Student: The target is a DUF7264 domain-containing protein from Actinomycetes: MLGWRAIHEDINLGQGDFIASRINPGGALPPGASAEIIWDTTPAPTTWTGAIDGDTVSWREEKEDVADIPHGTPFTAWLHYPNAETETDDDYEWIIGRGVRDPRP

The starting nanobody is: EVQLVESGGGLVQPGGSLRLSCTASGMIPSSNRMGWYRQAPGNQRELAATILSNGDTSYADSVKGRFTISRDKNTVYLQMNSLKPEDTAVYYCHLRLFGYRPGNDQYWGQGTQVTVSS

Backbone model:
């Protein structure tokens, strides 16, 4: 298959903090790399910045910030790799999906 | 319009120190990466150090332990200690904005010359 293909996967939202991690299938991320979950919220996008440790990206978001994301909101998780030769980043759509929240009992 | 204003370059002796600064002005989204790249004559531009808006830092191996990047909101600093002649280069401030928007998401400073020579 040619070209980068994003993983299609939803994010589980709840009443508590969001704590998650994901291994980068390409291995350890290079210096200067970044990863963000970008929510398609209105009137402006909401961005959750991941912490990188080797090949693992992790997120920790306080429950108050998680509550701001409505059920069904689309998101893209991006990987940005610095590329000094092009003087730009190489940008990859890593994960695409929606935030889903279970109904309250 | 985003603008980057750099300062702090100059001529120093080996073993000396310099502190570079760069301020980003304009509409700066809260999620971004600031950093310093450098380019010596005849070489490709290379990453020296980056800092994310959440404070996470990253360094090229060639500068670890000698350079320290820090930021205060939209101002980034590069403290360069134990300078060597091979650190001689033009240093460029770089800003990458995250969260897609129409328009430019990357900005470069004009560069500031750092020369380490006896």
């Amino acid at each position: 298959m040619l070209g980068w293909r994003a993983i299609h996967e939803d994010i589980n939202l709840g009443q508590g903090d969001f704590i998650a991690s994901r291994i980068n299938p390409g291995g350890a991320l290079p210096p200067g790399a970044s990863a963000e979950i970008i929510w398609d919220t209105t009137p402006a996008p909401t961005t959750w910045t991941g912490a990188i440790d080797g090949d693992t990206v992790s997120w920790r978001e306080e429950k108050e910030d998680v509550a701001d994301i409505p059920h069904g909101t689309p998101f893209t998780a991006w990987l940005h790799y610095p590329n000094a030769e092009t003087e730009t980043d190489d940008d990859y759509e890593w994960i695409i999906g929606r935030g889903v929240r279970d109904p309250r009992p | 319009e985003v603008q980057l204003v750099e300062s702090g370059g100059g001529l120093v002796q080996p073993g000396g120190s310099l502190r570079l600064s760069c301020t980003a002005s304009g509409m700066i989204p809260s999620s971004n990466r600031m950093g310093w790249y450098r380019q010596a004559p005849g070489n490709q531009r290379e990453l020296a150090a980056t800092i994310l808006s959440n404070g996470d830092t990253s360094y090229a191996d060639s500068v670890k332990g000698r350079f320290t990047i820090s930021r205060d909101k939209n101002t980034v600093y590069l403290q360069m200690n134990s300078l060597k002649p091979e650190d001689t280069a033009v240093y460029y401030c770089h800003l990458r904005l995250f969260g897609y928007r129409p328009g430019n998401d990357q900005y470069w400073g004009q560069g500031t010359q750092v020369t380490v020579s006896s």

Tutor: All structures and binding effects here are inferred by computation rather than observed.

Student: Numbering sequentially along each chain, the first trial changes the binder's R to K at position 96 and Y to R at position 100. Is that harmful or helpful?

Tutor: Helpful, the predictions say, so this becomes the reference. In CDR3, K96 still rests against the target's H80 and D89 and keeps the salt bridge to D91, but loses the one to D89. R100 grazes target W78 and E93, where Y100 has no steady contact. Binder Q106 gains a hydrogen bond to the D89 backbone, while binder F98 leaves target S34. With such mixed changes, neither mutation can take the credit.

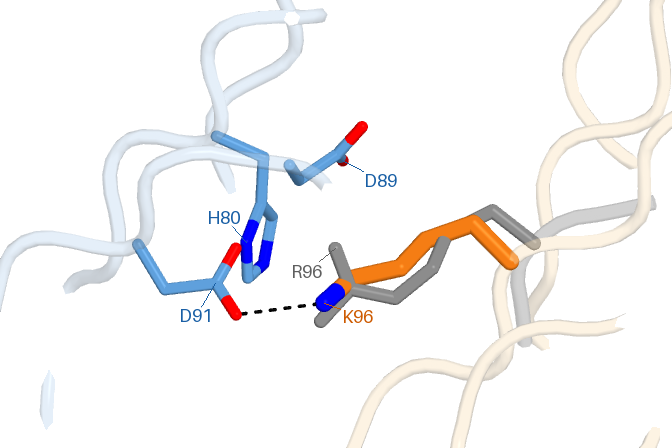
R to K at position 96 beside target H80, D89 and D91, with the old side chain gray, the new one orange and target residues blue. Here and below, any dashes link polar atoms that lie close in one sampled model; the description keeps to bonds found in a majority of the models.

Student: Sort F to V at position 98, with G to I at position 99: stronger binder, weaker binder or no change?

Tutor: A much weaker binder is predicted, with no reliable placement on the target. The reference's F98, in CDR3, lies against target E36 and H80, and G99 brushes I38. Valine may be too small to replace the ring, or isoleucine may restrict a flexible loop.

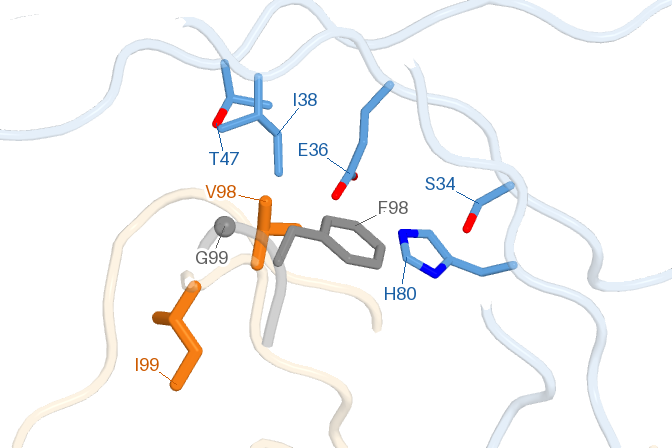
F to V at position 98 and G to I at position 99, with target S34, E36, I38, T47 and H80.

Student: Would L to Y at position 52, with S to P at position 58, outcompete the reference?

Tutor: No, it is expected to lose badly, and its pose is uncertain. In CDR2, L52 touches target S34, and S58 hydrogen bonds to the backbone of G32. Tyrosine may crowd the surface, while proline has no hydroxyl to offer.

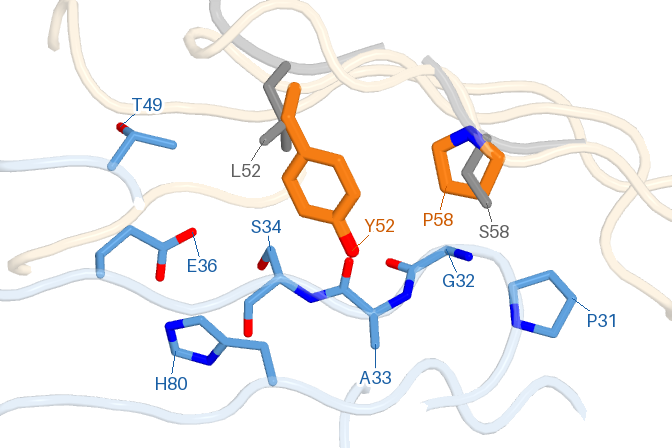
L to Y at position 52 and S to P at position 58, overlaid on the earlier pose near target G32, S34 and T49.

Student: How does R to Y at position 33, with K to Y at position 96, compare?

Tutor: It probably falls far below the reference, with no convincing complex modelled. R33, in CDR1, hydrogen bonds to target S34 and the G32 backbone and forms a salt bridge with D89, while K96 pairs with D91. Removing both positive charges plausibly leaves those aspartates without partners.

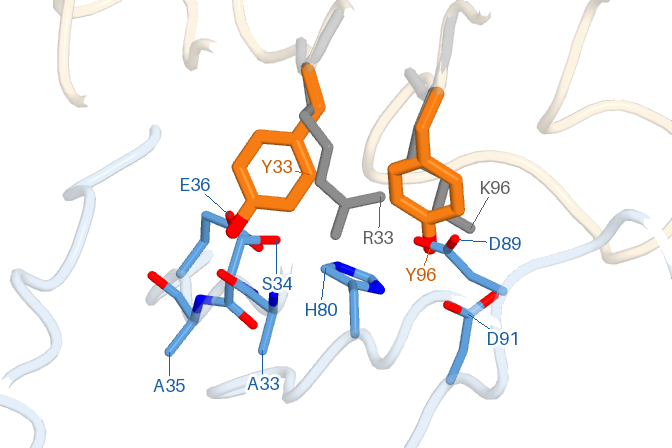
R to Y at position 33 and K to Y at position 96, overlaid on the earlier pose near target S34, D89 and D91.

Student: Does Q to H at position 106 improve, impair or maintain binding?

Tutor: It improves predicted binding and is carried forward. Like glutamine, this CDR3 histidine sits against target T88 and D89 and hydrogen bonds to the D89 backbone. Binder Q44 now touches target E85, and K96 regains its salt bridge with D89. The more rigid ring may help seat its neighbors.

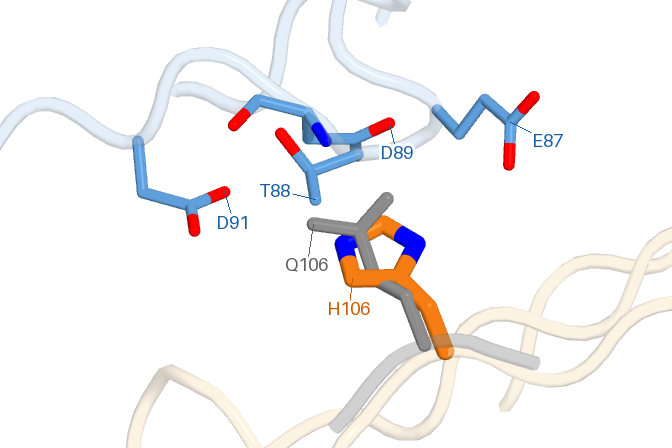
Q to H at position 106, with target E87, T88, D89 and D91.

Student: Is G to R at position 99, with R to W at position 100, harmful or helpful?

Tutor: Very helpful, according to the predictions, and both mutations join the reference. R100 has no steady contact by now, whereas W100 nestles against target I38, W39, D40, P45, P74 and F75 and hydrogen bonds to D40. R99 only skims I38, and binder R45 gains packing against target E87. Burying a large ring in a mostly nonpolar patch is the likeliest explanation, though tryptophan is not tried alone.

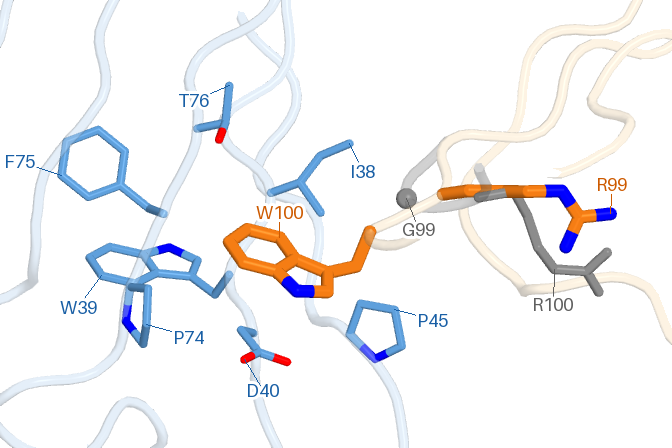
G to R at position 99 and R to W at position 100, with the old binder overlaid on the new pose near target I38, W39, D40 and F75.

Student: Where does R to N at position 33, with R to W at position 99, belong: stronger, weaker or unchanged?

Tutor: Far weaker in the prediction, which finds no dependable pose. Asparagine is short and neutral, so it cannot reproduce R33's salt bridge with target D89. R99 has little contact to lose, but tryptophan there could disturb the loop.

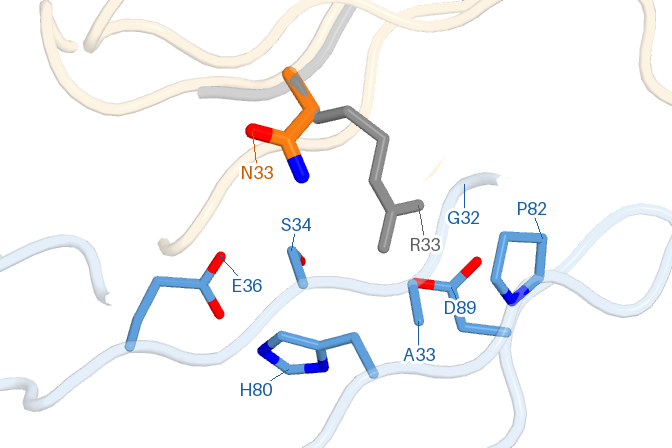
R to N at position 33, overlaid on the earlier pose near target G32, S34 and D89.

Student: Would S to E at position 31, with F to W at position 98, beat the reference?

Tutor: No, it would plausibly lose by a wide margin, and the model cannot place it with confidence. S31, in CDR1, touches target T47. Glutamate brings extra length and negative charge toward an acidic target, and tryptophan may not fit where F98 meets E36 and H80.

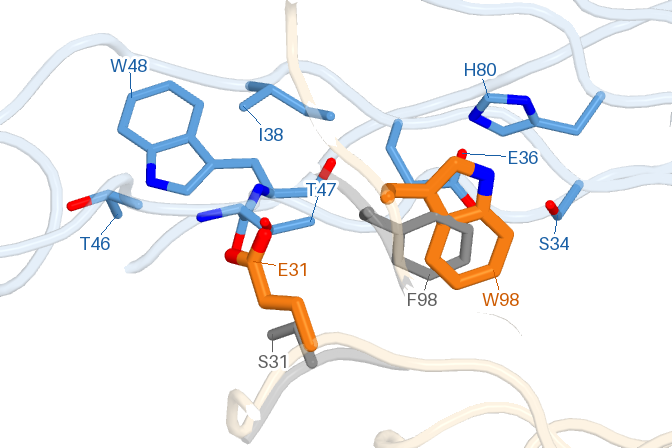
S to E at position 31 and F to W at position 98, overlaid on the earlier pose near target E36, T47 and H80.

Student: How would you evaluate S to Q at position 31, with T to Y at position 50?

Tutor: It is predicted to underperform the reference severely, without a settled pose. S31 and CDR2's T50 are small residues lying against target T47 and G32, respectively. Enlarging either could push the surfaces apart.

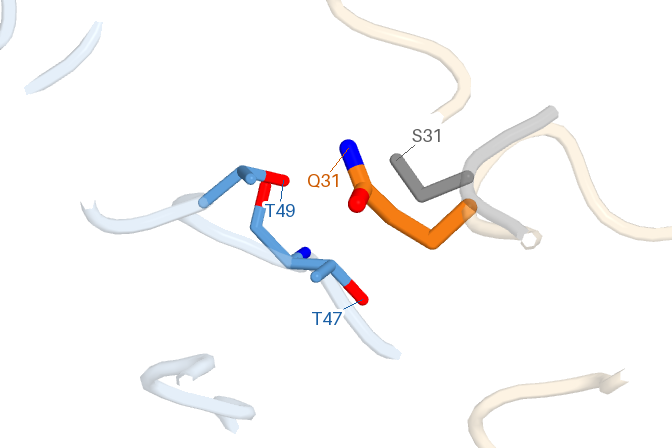
S to Q at position 31, overlaid on the earlier pose near target T47 and T49.

Student: What is your estimate for S to V at position 31, with S to D at position 58?

Tutor: It likely impairs binding greatly, as no trustworthy complex is computed. Valine puts a branched side chain by target T47. Aspartate normally cannot donate a hydrogen bond as serine's hydroxyl can, so the link to the target's G32 backbone may be lost.

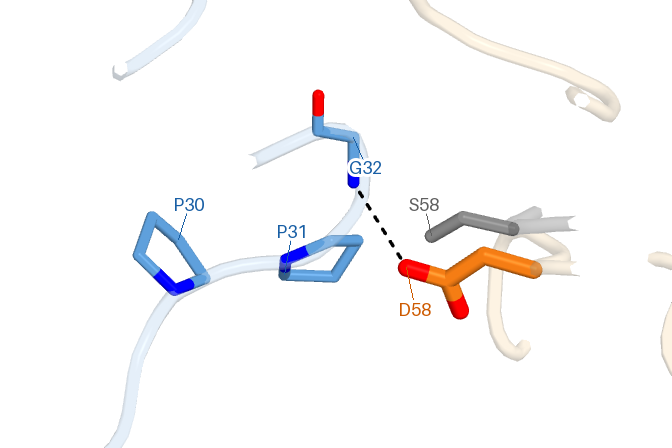
S to D at position 58, with target P30, P31 and G32.

Student: Does F to H at position 98 harm or help?

Tutor: It harms predicted binding greatly, leaving no credible pose, and here a single mutation is responsible. Histidine keeps a flat ring but is smaller and more polar. That suggests the spot against target E36 and H80 needs phenylalanine's nonpolar face.

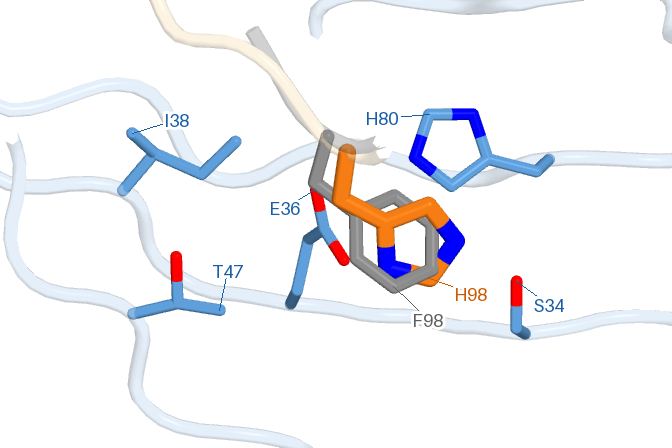
F to H at position 98, with target S34, E36, T47 and H80.

Student: Is R to M at position 33, with N to Q at position 54, stronger, weaker or the same?

Tutor: Much weaker, as computed, with its placement unresolved. Methionine keeps much of R33's length but lacks the charged, hydrogen-bonding tip that engages target G32, S34 and D89. N54, in CDR2, only brushes target T49, so I suspect position 33 more, without being able to separate them.

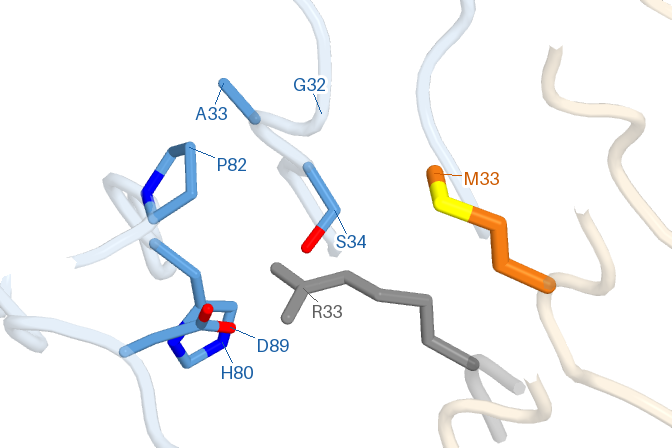
R to M at position 33, with target G32, S34 and D89.

Student: Would R to I at position 99 outcompete the reference?

Tutor: No, it is expected to lose, though it still has a pose on the target. Both side chains make only glancing contact with target I38, so the contacts do not explain the drop. Arginine's charge may suit the acidic target even from a distance.

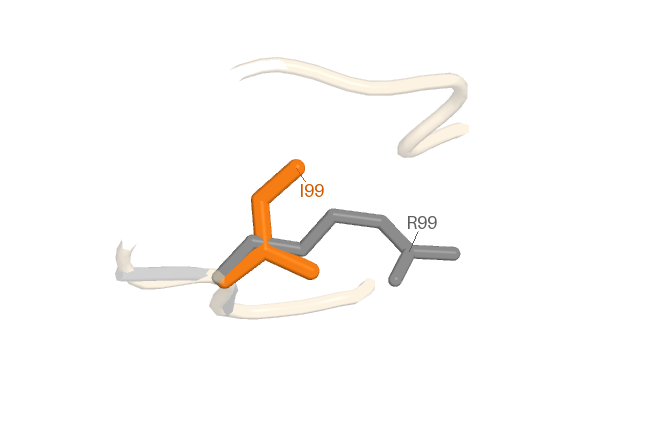
R to I at position 99, with no target residue close enough to be drawn.

Student: How does K to E at position 96, with F to M at position 98, measure up?

Tutor: It probably trails the reference by a long way, and no firm pose emerges. K96 forms salt bridges with target D89 and D91, both of which glutamate should repel. Methionine also gives up the flat ring against E36 and H80.

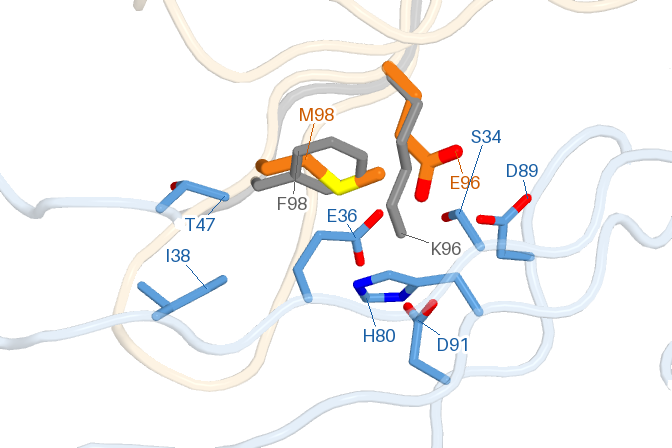
K to E at position 96 and F to M at position 98, overlaid on the earlier pose near target E36, H80, D89 and D91.

Student: Does L to V at position 52, with Y to W at position 59, improve, impair or maintain binding?

Tutor: The prediction is that it improves, making this the reference. L52 touches target S34, whereas V52 rests on T49. Binder N54 now packs against T49 and hydrogen bonds to it and to the G50 backbone. Nearby in CDR2, W59 hardly reaches target P31, just like Y59. The smaller valine may let the loop settle closer, though its effect is not isolated.

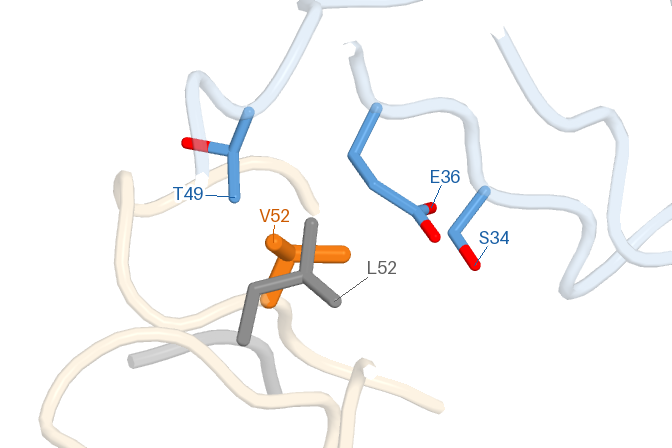
L to V at position 52, with target S34, E36 and T49.

Student: Is N to L at position 54, with F to Y at position 98, harmful or helpful?

Tutor: Very harmful, the modelling suggests, with no assured pose. Leucine cannot make N54's side-chain hydrogen bonds at target T49 and G50. F98 is now surrounded by target S34, E36, T47, T49 and H80, perhaps leaving no room for a hydroxyl.

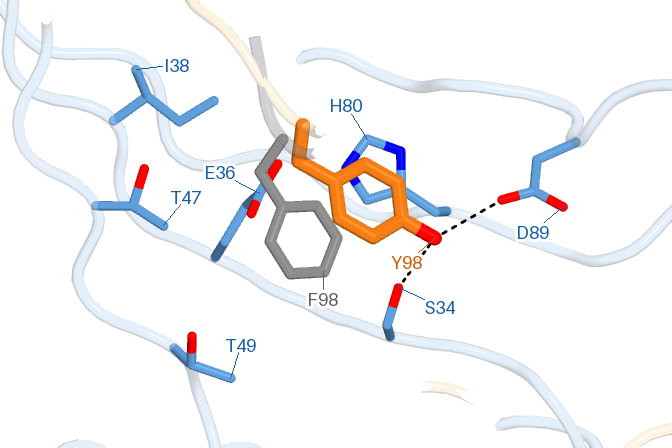
F to Y at position 98, with target S34, E36, T47, T49 and H80.

Student: Which design is best overall?

Tutor: The one from trial 15, carrying V52, W59, K96, R99, W100 and H106. It is predicted to bind far better than the start, with a confidently modelled interface.

Its sequence is: EVQLVESGGGLVQPGGSLRLSCTASGMIPSSNRMGWYRQAPGNQRELAATIVSNGDTSWADSVKGRFTISRDKNTVYLQMNSLKPEDTAVYYCHLKLFRWRPGNDHYWGQGTQVTVSS

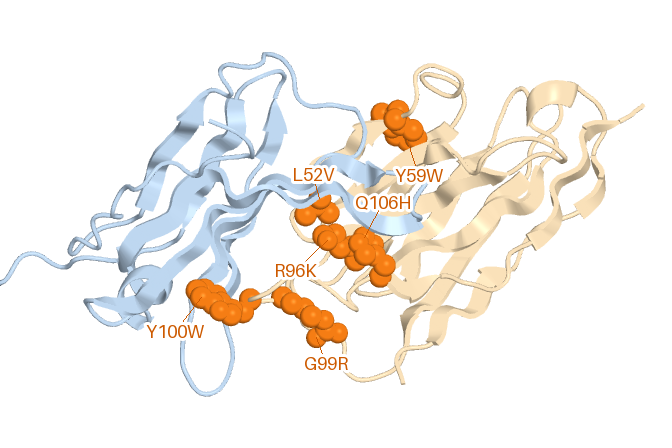
The final complex, with the target pale blue, the binder pale orange and side chains that differ from the start as orange spheres.

Student: So what does this target want from a binder?

Tutor: The predictions favor positive binder residues facing the target's acidic patch: R33 at D89, and K96 at D89 and D91. They also favor nonpolar rings in CDR3, with F98 against target E36 and H80, and W100 on the patch around I38, P74 and F75.

Around that core, they favor compact residues at binder positions 31, 50 and 52, and hydrogen bonds from N54, S58 and H106 to the target's T49, G32 and D89, respectively. Histidine does better than glutamine at 106, and arginine better than isoleucine at 99. The framework contributes too, with R45 and W108 meeting target E87, though neither is varied.

They argue against losing the positive charge at 33 or 96, replacing F98 even with another ring, giving up serine at 31 or 58, or adding bulk at 50 or 52. Apart from histidine at 98, those warnings rest on paired mutations, so the blame for any one position remains an inference.